Target, a WYL domain-containing protein from Paenibacillaceae: MSKKKIAEQLGKQEESINLVVELGPKAIAQFKKYHPLKMTISYTNPYQTTAILKTFLNVHHPDELTEITNWLLFLGADIKVREIPKEVVEELQDRVEVLGNK

Starting binder, a nanobody: QVQLQESGGGLVAAGGSLRLSCAASGNISSILAMGWYRQAPGKERELVASINLGGRTNYADSVKGRFTISRDNAKNTVYLAMASLKPEDTAVYYCAAATYFTLASLNSLGGDFDYWGQGTQVTVSS

The site combines a target strand, I79 to R82, with neighbouring helices and loops. It offers hydrophobic side chains such as L73, V81, V89 and L92, bordered by basic K80, R82 and K86 and acidic E90, D94 and E97. Numbering is sequential along each chain, not by an antibody scheme.

Every structure and binding outcome here is computed rather than measured. Each variant is made from, and compared with, the best design so far, called the template.

What does R56H do? The binder's R56, in CDR2, rests against target Q93 and forms salt bridges with D94 and E97.

Prediction: The change is neutral, and R56 stays. Histidine keeps the Q93 contact without either salt bridge, suggesting that these charge pairs add little here.

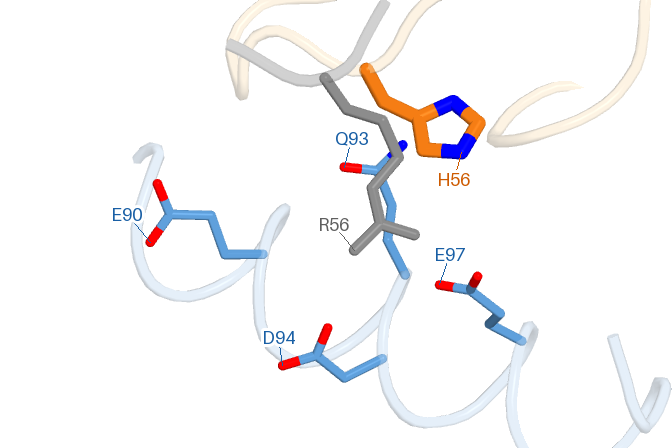
R56H near target E90, Q93, D94 and E97, with the old side chain gray, the new one orange and the target's residues blue. Only one of the repeated predictions is pictured each time, with dashes for its possible hydrogen bonds; the text counts only contacts that most of the models share.

What happens with I28V, G54A, F101L and N107G together? In CDR3, F101 makes a backbone hydrogen bond with target V81 and packs against V81, I84 and V89, while N107 grazes Q93, V96 and E97. G54 in CDR2 brushes target K86 and E90, and I28 in CDR1 has no stable contact.

Prediction: This set is beneficial and becomes the template. L101 keeps the backbone bond without the ring's packing, A54 meets target E90, G107 grazes V96, and V28 stays clear. Binder L53 gains target V89, while L103 loses L92. Smaller CDR3 side chains may help the loop settle, but no single change can be credited.

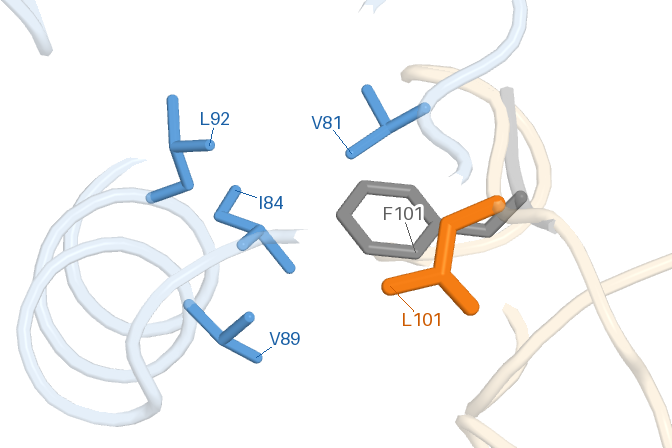
F101L with target V81, I84, V89 and L92.

How about R56Y, T99L, Y100D and L103I? R56 holds its salt bridges. In CDR3, T99 hydrogen-bonds to target R82, Y100 lies against K80 and R82, and L103 touches L73 and G76.

Prediction: The combination is strongly deleterious. Y56 hydrogen-bonds to target D94 and I103 moves onto I79, V81 and L92, but neither L99 nor D100 engages R82. Binder N52 and L106 also lose target Q93. Releasing R82 is plausibly part of the cost.

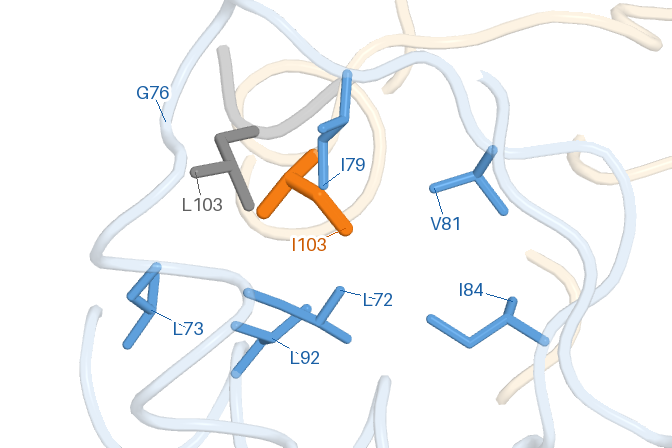
L103I among target L73, G76, I79, V81 and L92.

What follows from L53W, where the binder's CDR2 leucine sits on target K86 and V89?

Prediction: Tryptophan is deleterious. It keeps both contacts and adds target I84 and P85, so lost packing is not the explanation. The bulky ring may be awkward to accommodate.

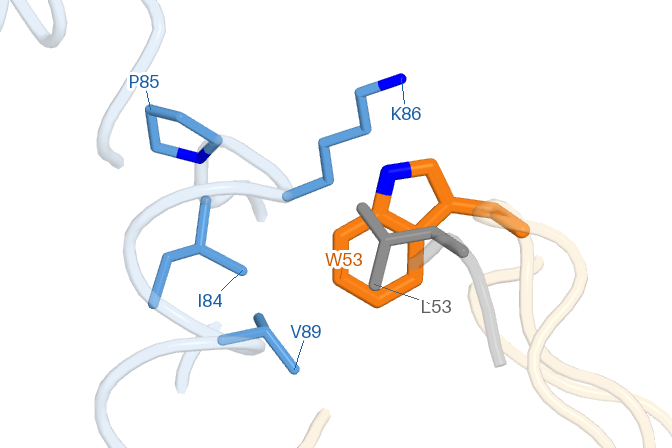
L53W with target I84, P85, K86 and V89.

And N52H? This CDR2 asparagine hydrogen-bonds to target Q93.

Prediction: The change is deleterious. Histidine only skims Q93, probably because its ring cannot reproduce the amide's bonding geometry.

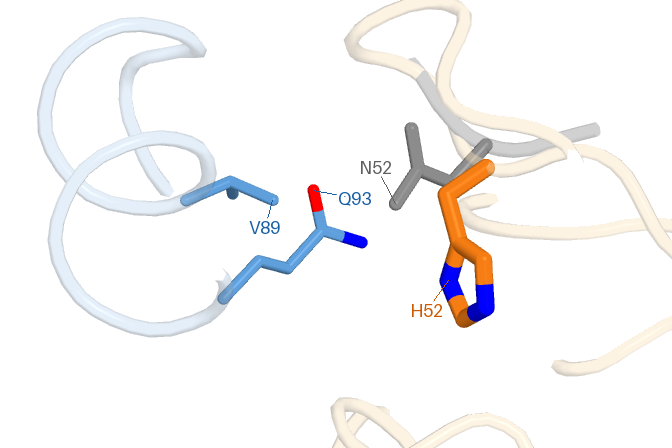
N52H beside target V89 and Q93.

What does G107S do to a binder position that lightly touches target V96?

Prediction: Serine is neutral, and the template keeps glycine. The contact remains faint, so there seems to be room for a small side chain but no reward.

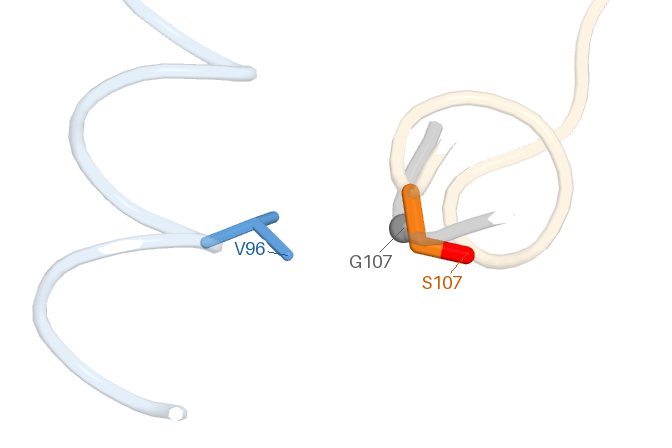
G107S beside target V96.

How does T99I fare, given the threonine's hydrogen bond to target R82?

Prediction: It is deleterious. Isoleucine merely brushes target V81 and R82. It is branched like threonine but has no hydroxyl, which points to the lost hydrogen bond.

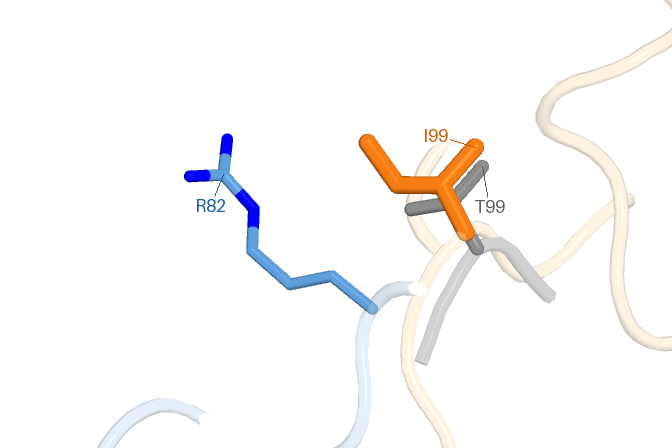
T99I beside target R82.

What about L101I, at the binder residue whose backbone pairs with target V81?

Prediction: The isomer is deleterious. The backbone bond survives, so the contacts leave this unexplained. Branching closer to the main chain may suit the loop less well.

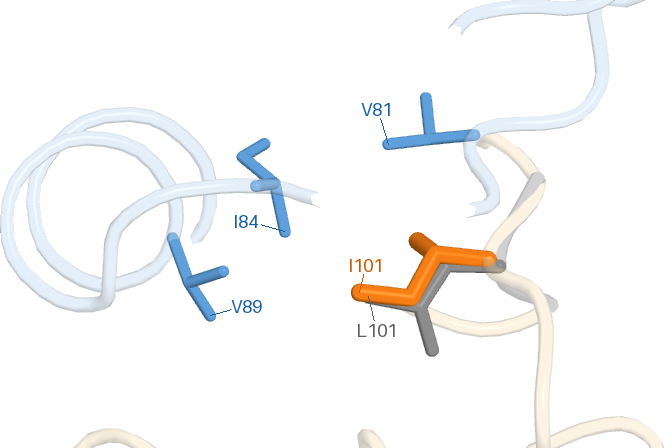
L101I with target V81, I84 and V89.

What comes of L32M, R56L, T99E and T102I? Binder L32, in CDR1, and T99 both engage target R82. R56 contacts target Q93, D94 and E97, and T102 skims I79 and K80.

Prediction: Together they are strongly deleterious. The binder shifts, placing M32 on target I84 and L56 on V96, while I102 has no lasting contact. E99 hardly reaches target R82 despite its opposite charge. Binder A104 gains a backbone bond with target G76, which apparently cannot offset the losses at R82, K86 and Q93.

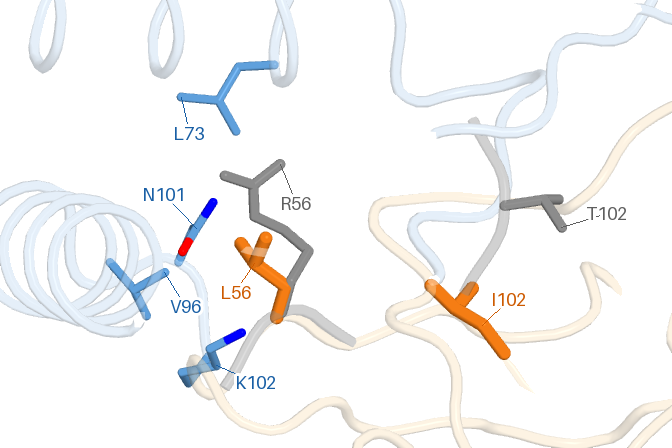
R56L and T102I, with the old binder laid onto the new pose, near target L73, V96, N101 and K102.

Where do G55D, L103M and L106D lead? G55 in CDR2 has no stable contact, L103 touches target L73 and G76, and L106 in CDR3 lies against target L92 and Q93.

Prediction: The variant is beneficial, and all three changes enter the template. M103 spans target L72, L73, G76 and I79. D55 stays clear, D106 only grazes target V96, and binder L109 takes over L92. Flexible methionine may fit this hydrophobic patch better, though its effect is not isolated.

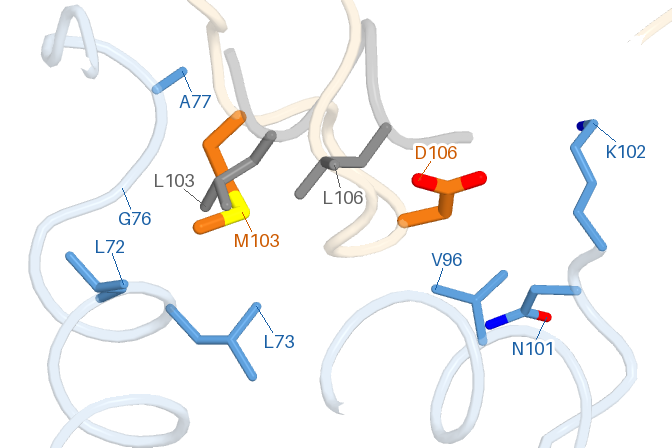
L103M and L106D with target L72, L73, G76, A77 and V96.

What do T102Q, G107D and S108G do in CDR3? The old contacts are all light: T102 with target I79 and K80, G107 with L73, L92 and V96, and S108 with V96.

Prediction: They are strongly deleterious. The new residues still make only glancing contacts, and binder M103 loses target L72. A charge near hydrophobic surface or an altered loop shape could be responsible.

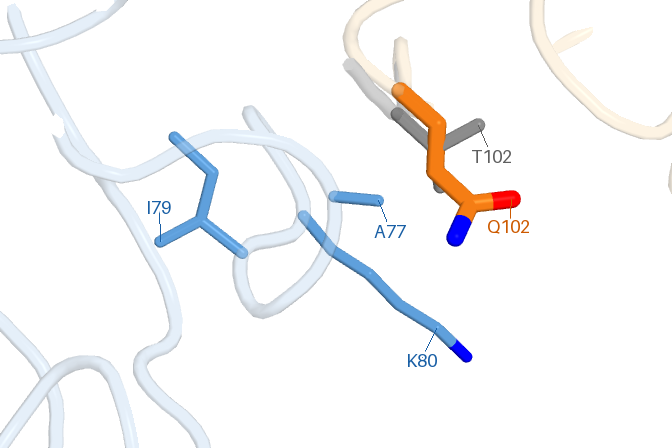
T102Q near target A77, I79 and K80.

How do R56K, G107S and L109M fare? R56 pairs with target D94 and E97, G107 skims the hydrophobic surface, and L109 in CDR3 rests on target L92.

Prediction: The effect is strongly deleterious. K56 keeps target Q93 and E97 but loses D94, S107 grazes V96, and M109 keeps L92 while adding a backbone hydrogen bond to Q93. These modest differences do not explain so large a drop, especially as R56H and G107S are neutral on earlier templates.

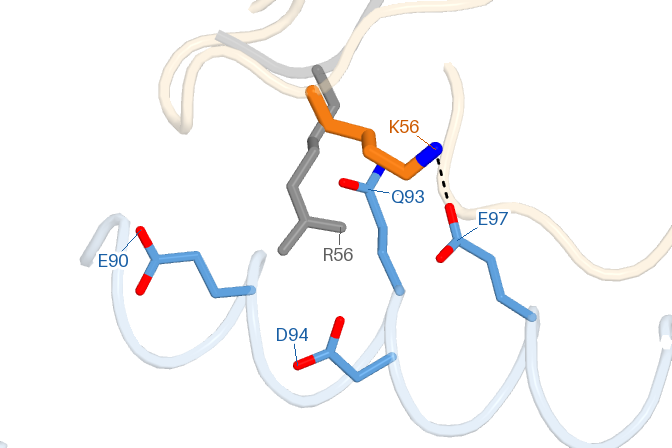
R56K with target E90, Q93, D94 and E97.

What if L101F, M103L and G107N restore three starting residues? L101 pairs with target V81, M103 covers L72, L73, G76 and I79, and G107 brushes L73, L92 and V96.

Prediction: Reverting is strongly deleterious. F101 adds packing on target V81, I84 and L92, L103 lacks the I79 contact, and N107 grazes V96. At least one of the replaced residues evidently matters, perhaps through the fit of the whole loop.

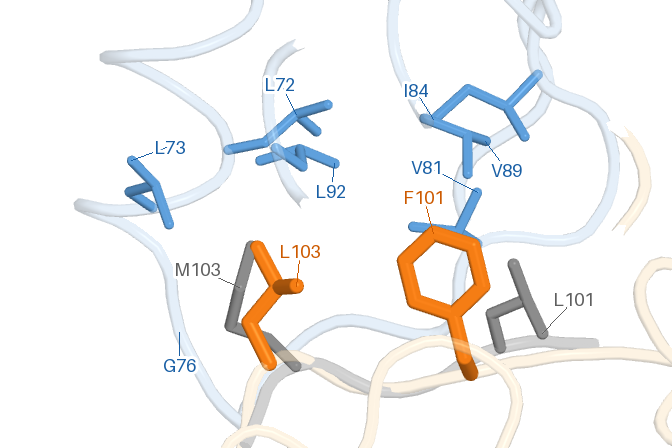
M103L and L101F among target L72, L73, G76, V81, I84 and L92.

What of R56Q, G107V and S108P? R56 carries the salt bridges, while G107 and S108 sit lightly by target V96.

Prediction: This variant is strongly deleterious. It cannot be placed reliably on the target, so its contacts are unknown. Adjacent valine and proline may restrict CDR3 to an unsuitable shape.

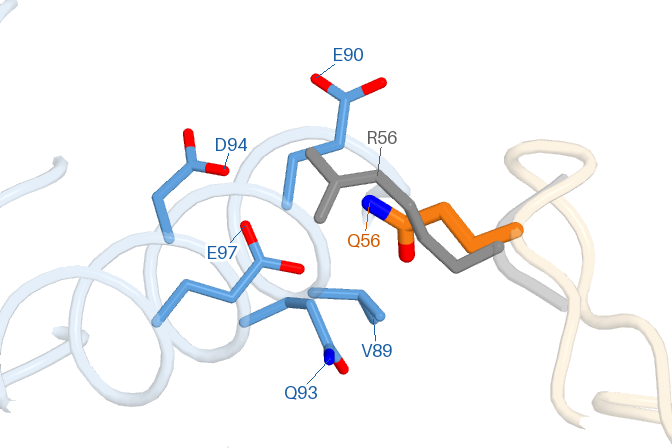
R56Q, with the variant laid onto the template's pose, near target E90, Q93, D94 and E97.

What does Y100F do, where the binder's tyrosine lies against target K80 and R82?

Prediction: Removing the hydroxyl is strongly deleterious. Phenylalanine touches the same two residues, so the contacts offer no explanation. The hydroxyl may help through solvation or by supporting the loop.

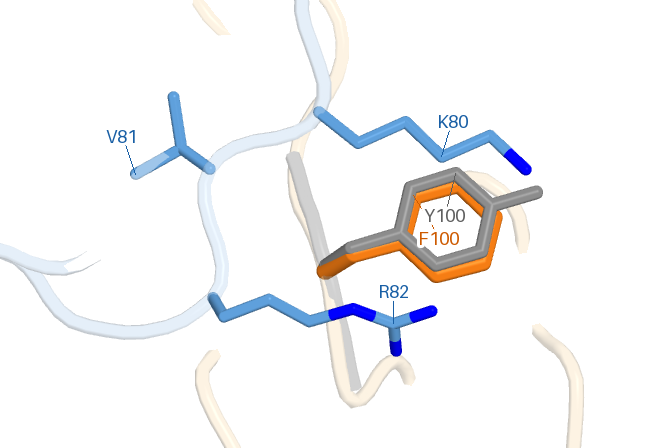
Y100F with target K80, V81 and R82.

And L32Y, at the CDR1 leucine that leans on target R82?

Prediction: Tyrosine is strongly deleterious. No dependable binding arrangement emerges, possibly because the larger ring crowds the region around R82.

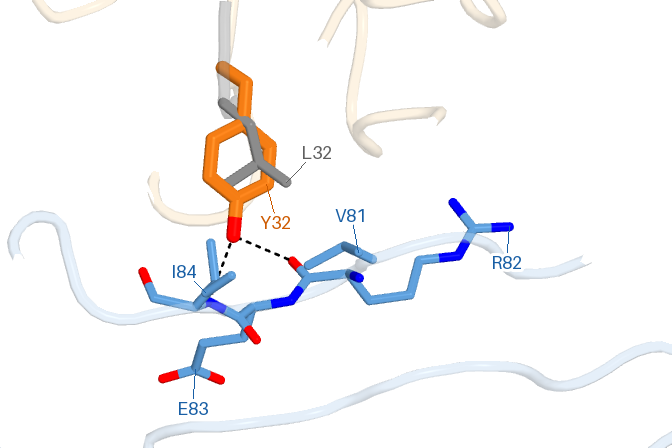
L32Y near target V81, R82, E83 and I84.

What does G111P do at a CDR3 position with no stable target contact?

Prediction: Proline is beneficial and joins the template. It also stays off the target, but binder L109 gains target V81, while A54 loses a contact with V89. Proline may stiffen the loop in a useful shape.

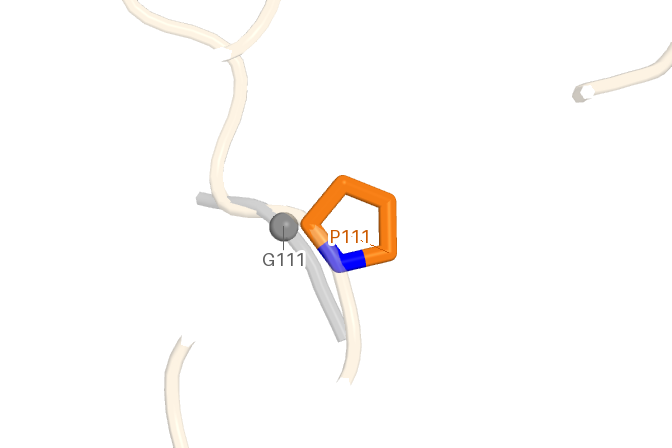
G111P, with no target residue close enough to be drawn.

This variant is the best overall, predicted to be far better than the start, with a confidently modelled interface. It carries I28V, G54A, G55D, F101L, L103M, L106D, N107G and G111P.

Final binder: QVQLQESGGGLVAAGGSLRLSCAASGNVSSILAMGWYRQAPGKERELVASINLADRTNYADSVKGRFTISRDNAKNTVYLAMASLKPEDTAVYYCAAATYLTMASDGSLGPDFDYWGQGTQVTVSS

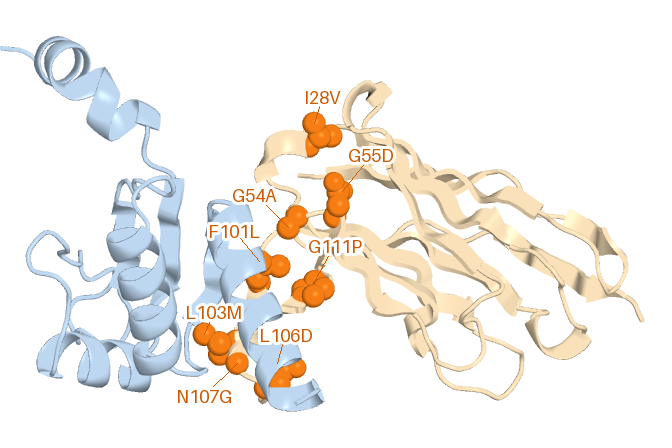
The final complex, with the target pale blue, the binder pale orange and side chains that differ from the start as orange spheres.

Along the target strand, the predictions favor a binder that surrounds R82 with leucine at 32, a hydrogen-bonding threonine at 99 and tyrosine at 100, while leucine at 101 pairs its backbone with V81. On the hydrophobic surface they favor methionine at 103 against target L72, L73 and G76, and leucine at 109 against V81 and L92, supported by a small residue at 107 and proline at 111. The evidence for methionine comes only from combined changes.

In CDR2, the favored design puts L53 on target K86 and V89, A54 on E90, and R56 by D94 and E97, although histidine at 56 does as well in the starting design. Asparagine is preferred to histidine at 52, even though its hydrogen bond is not among the final contacts. The predictions argue against large rings at binder positions 32 and 53, isoleucine at 101, and removing the hydroxyl at 99 or 100.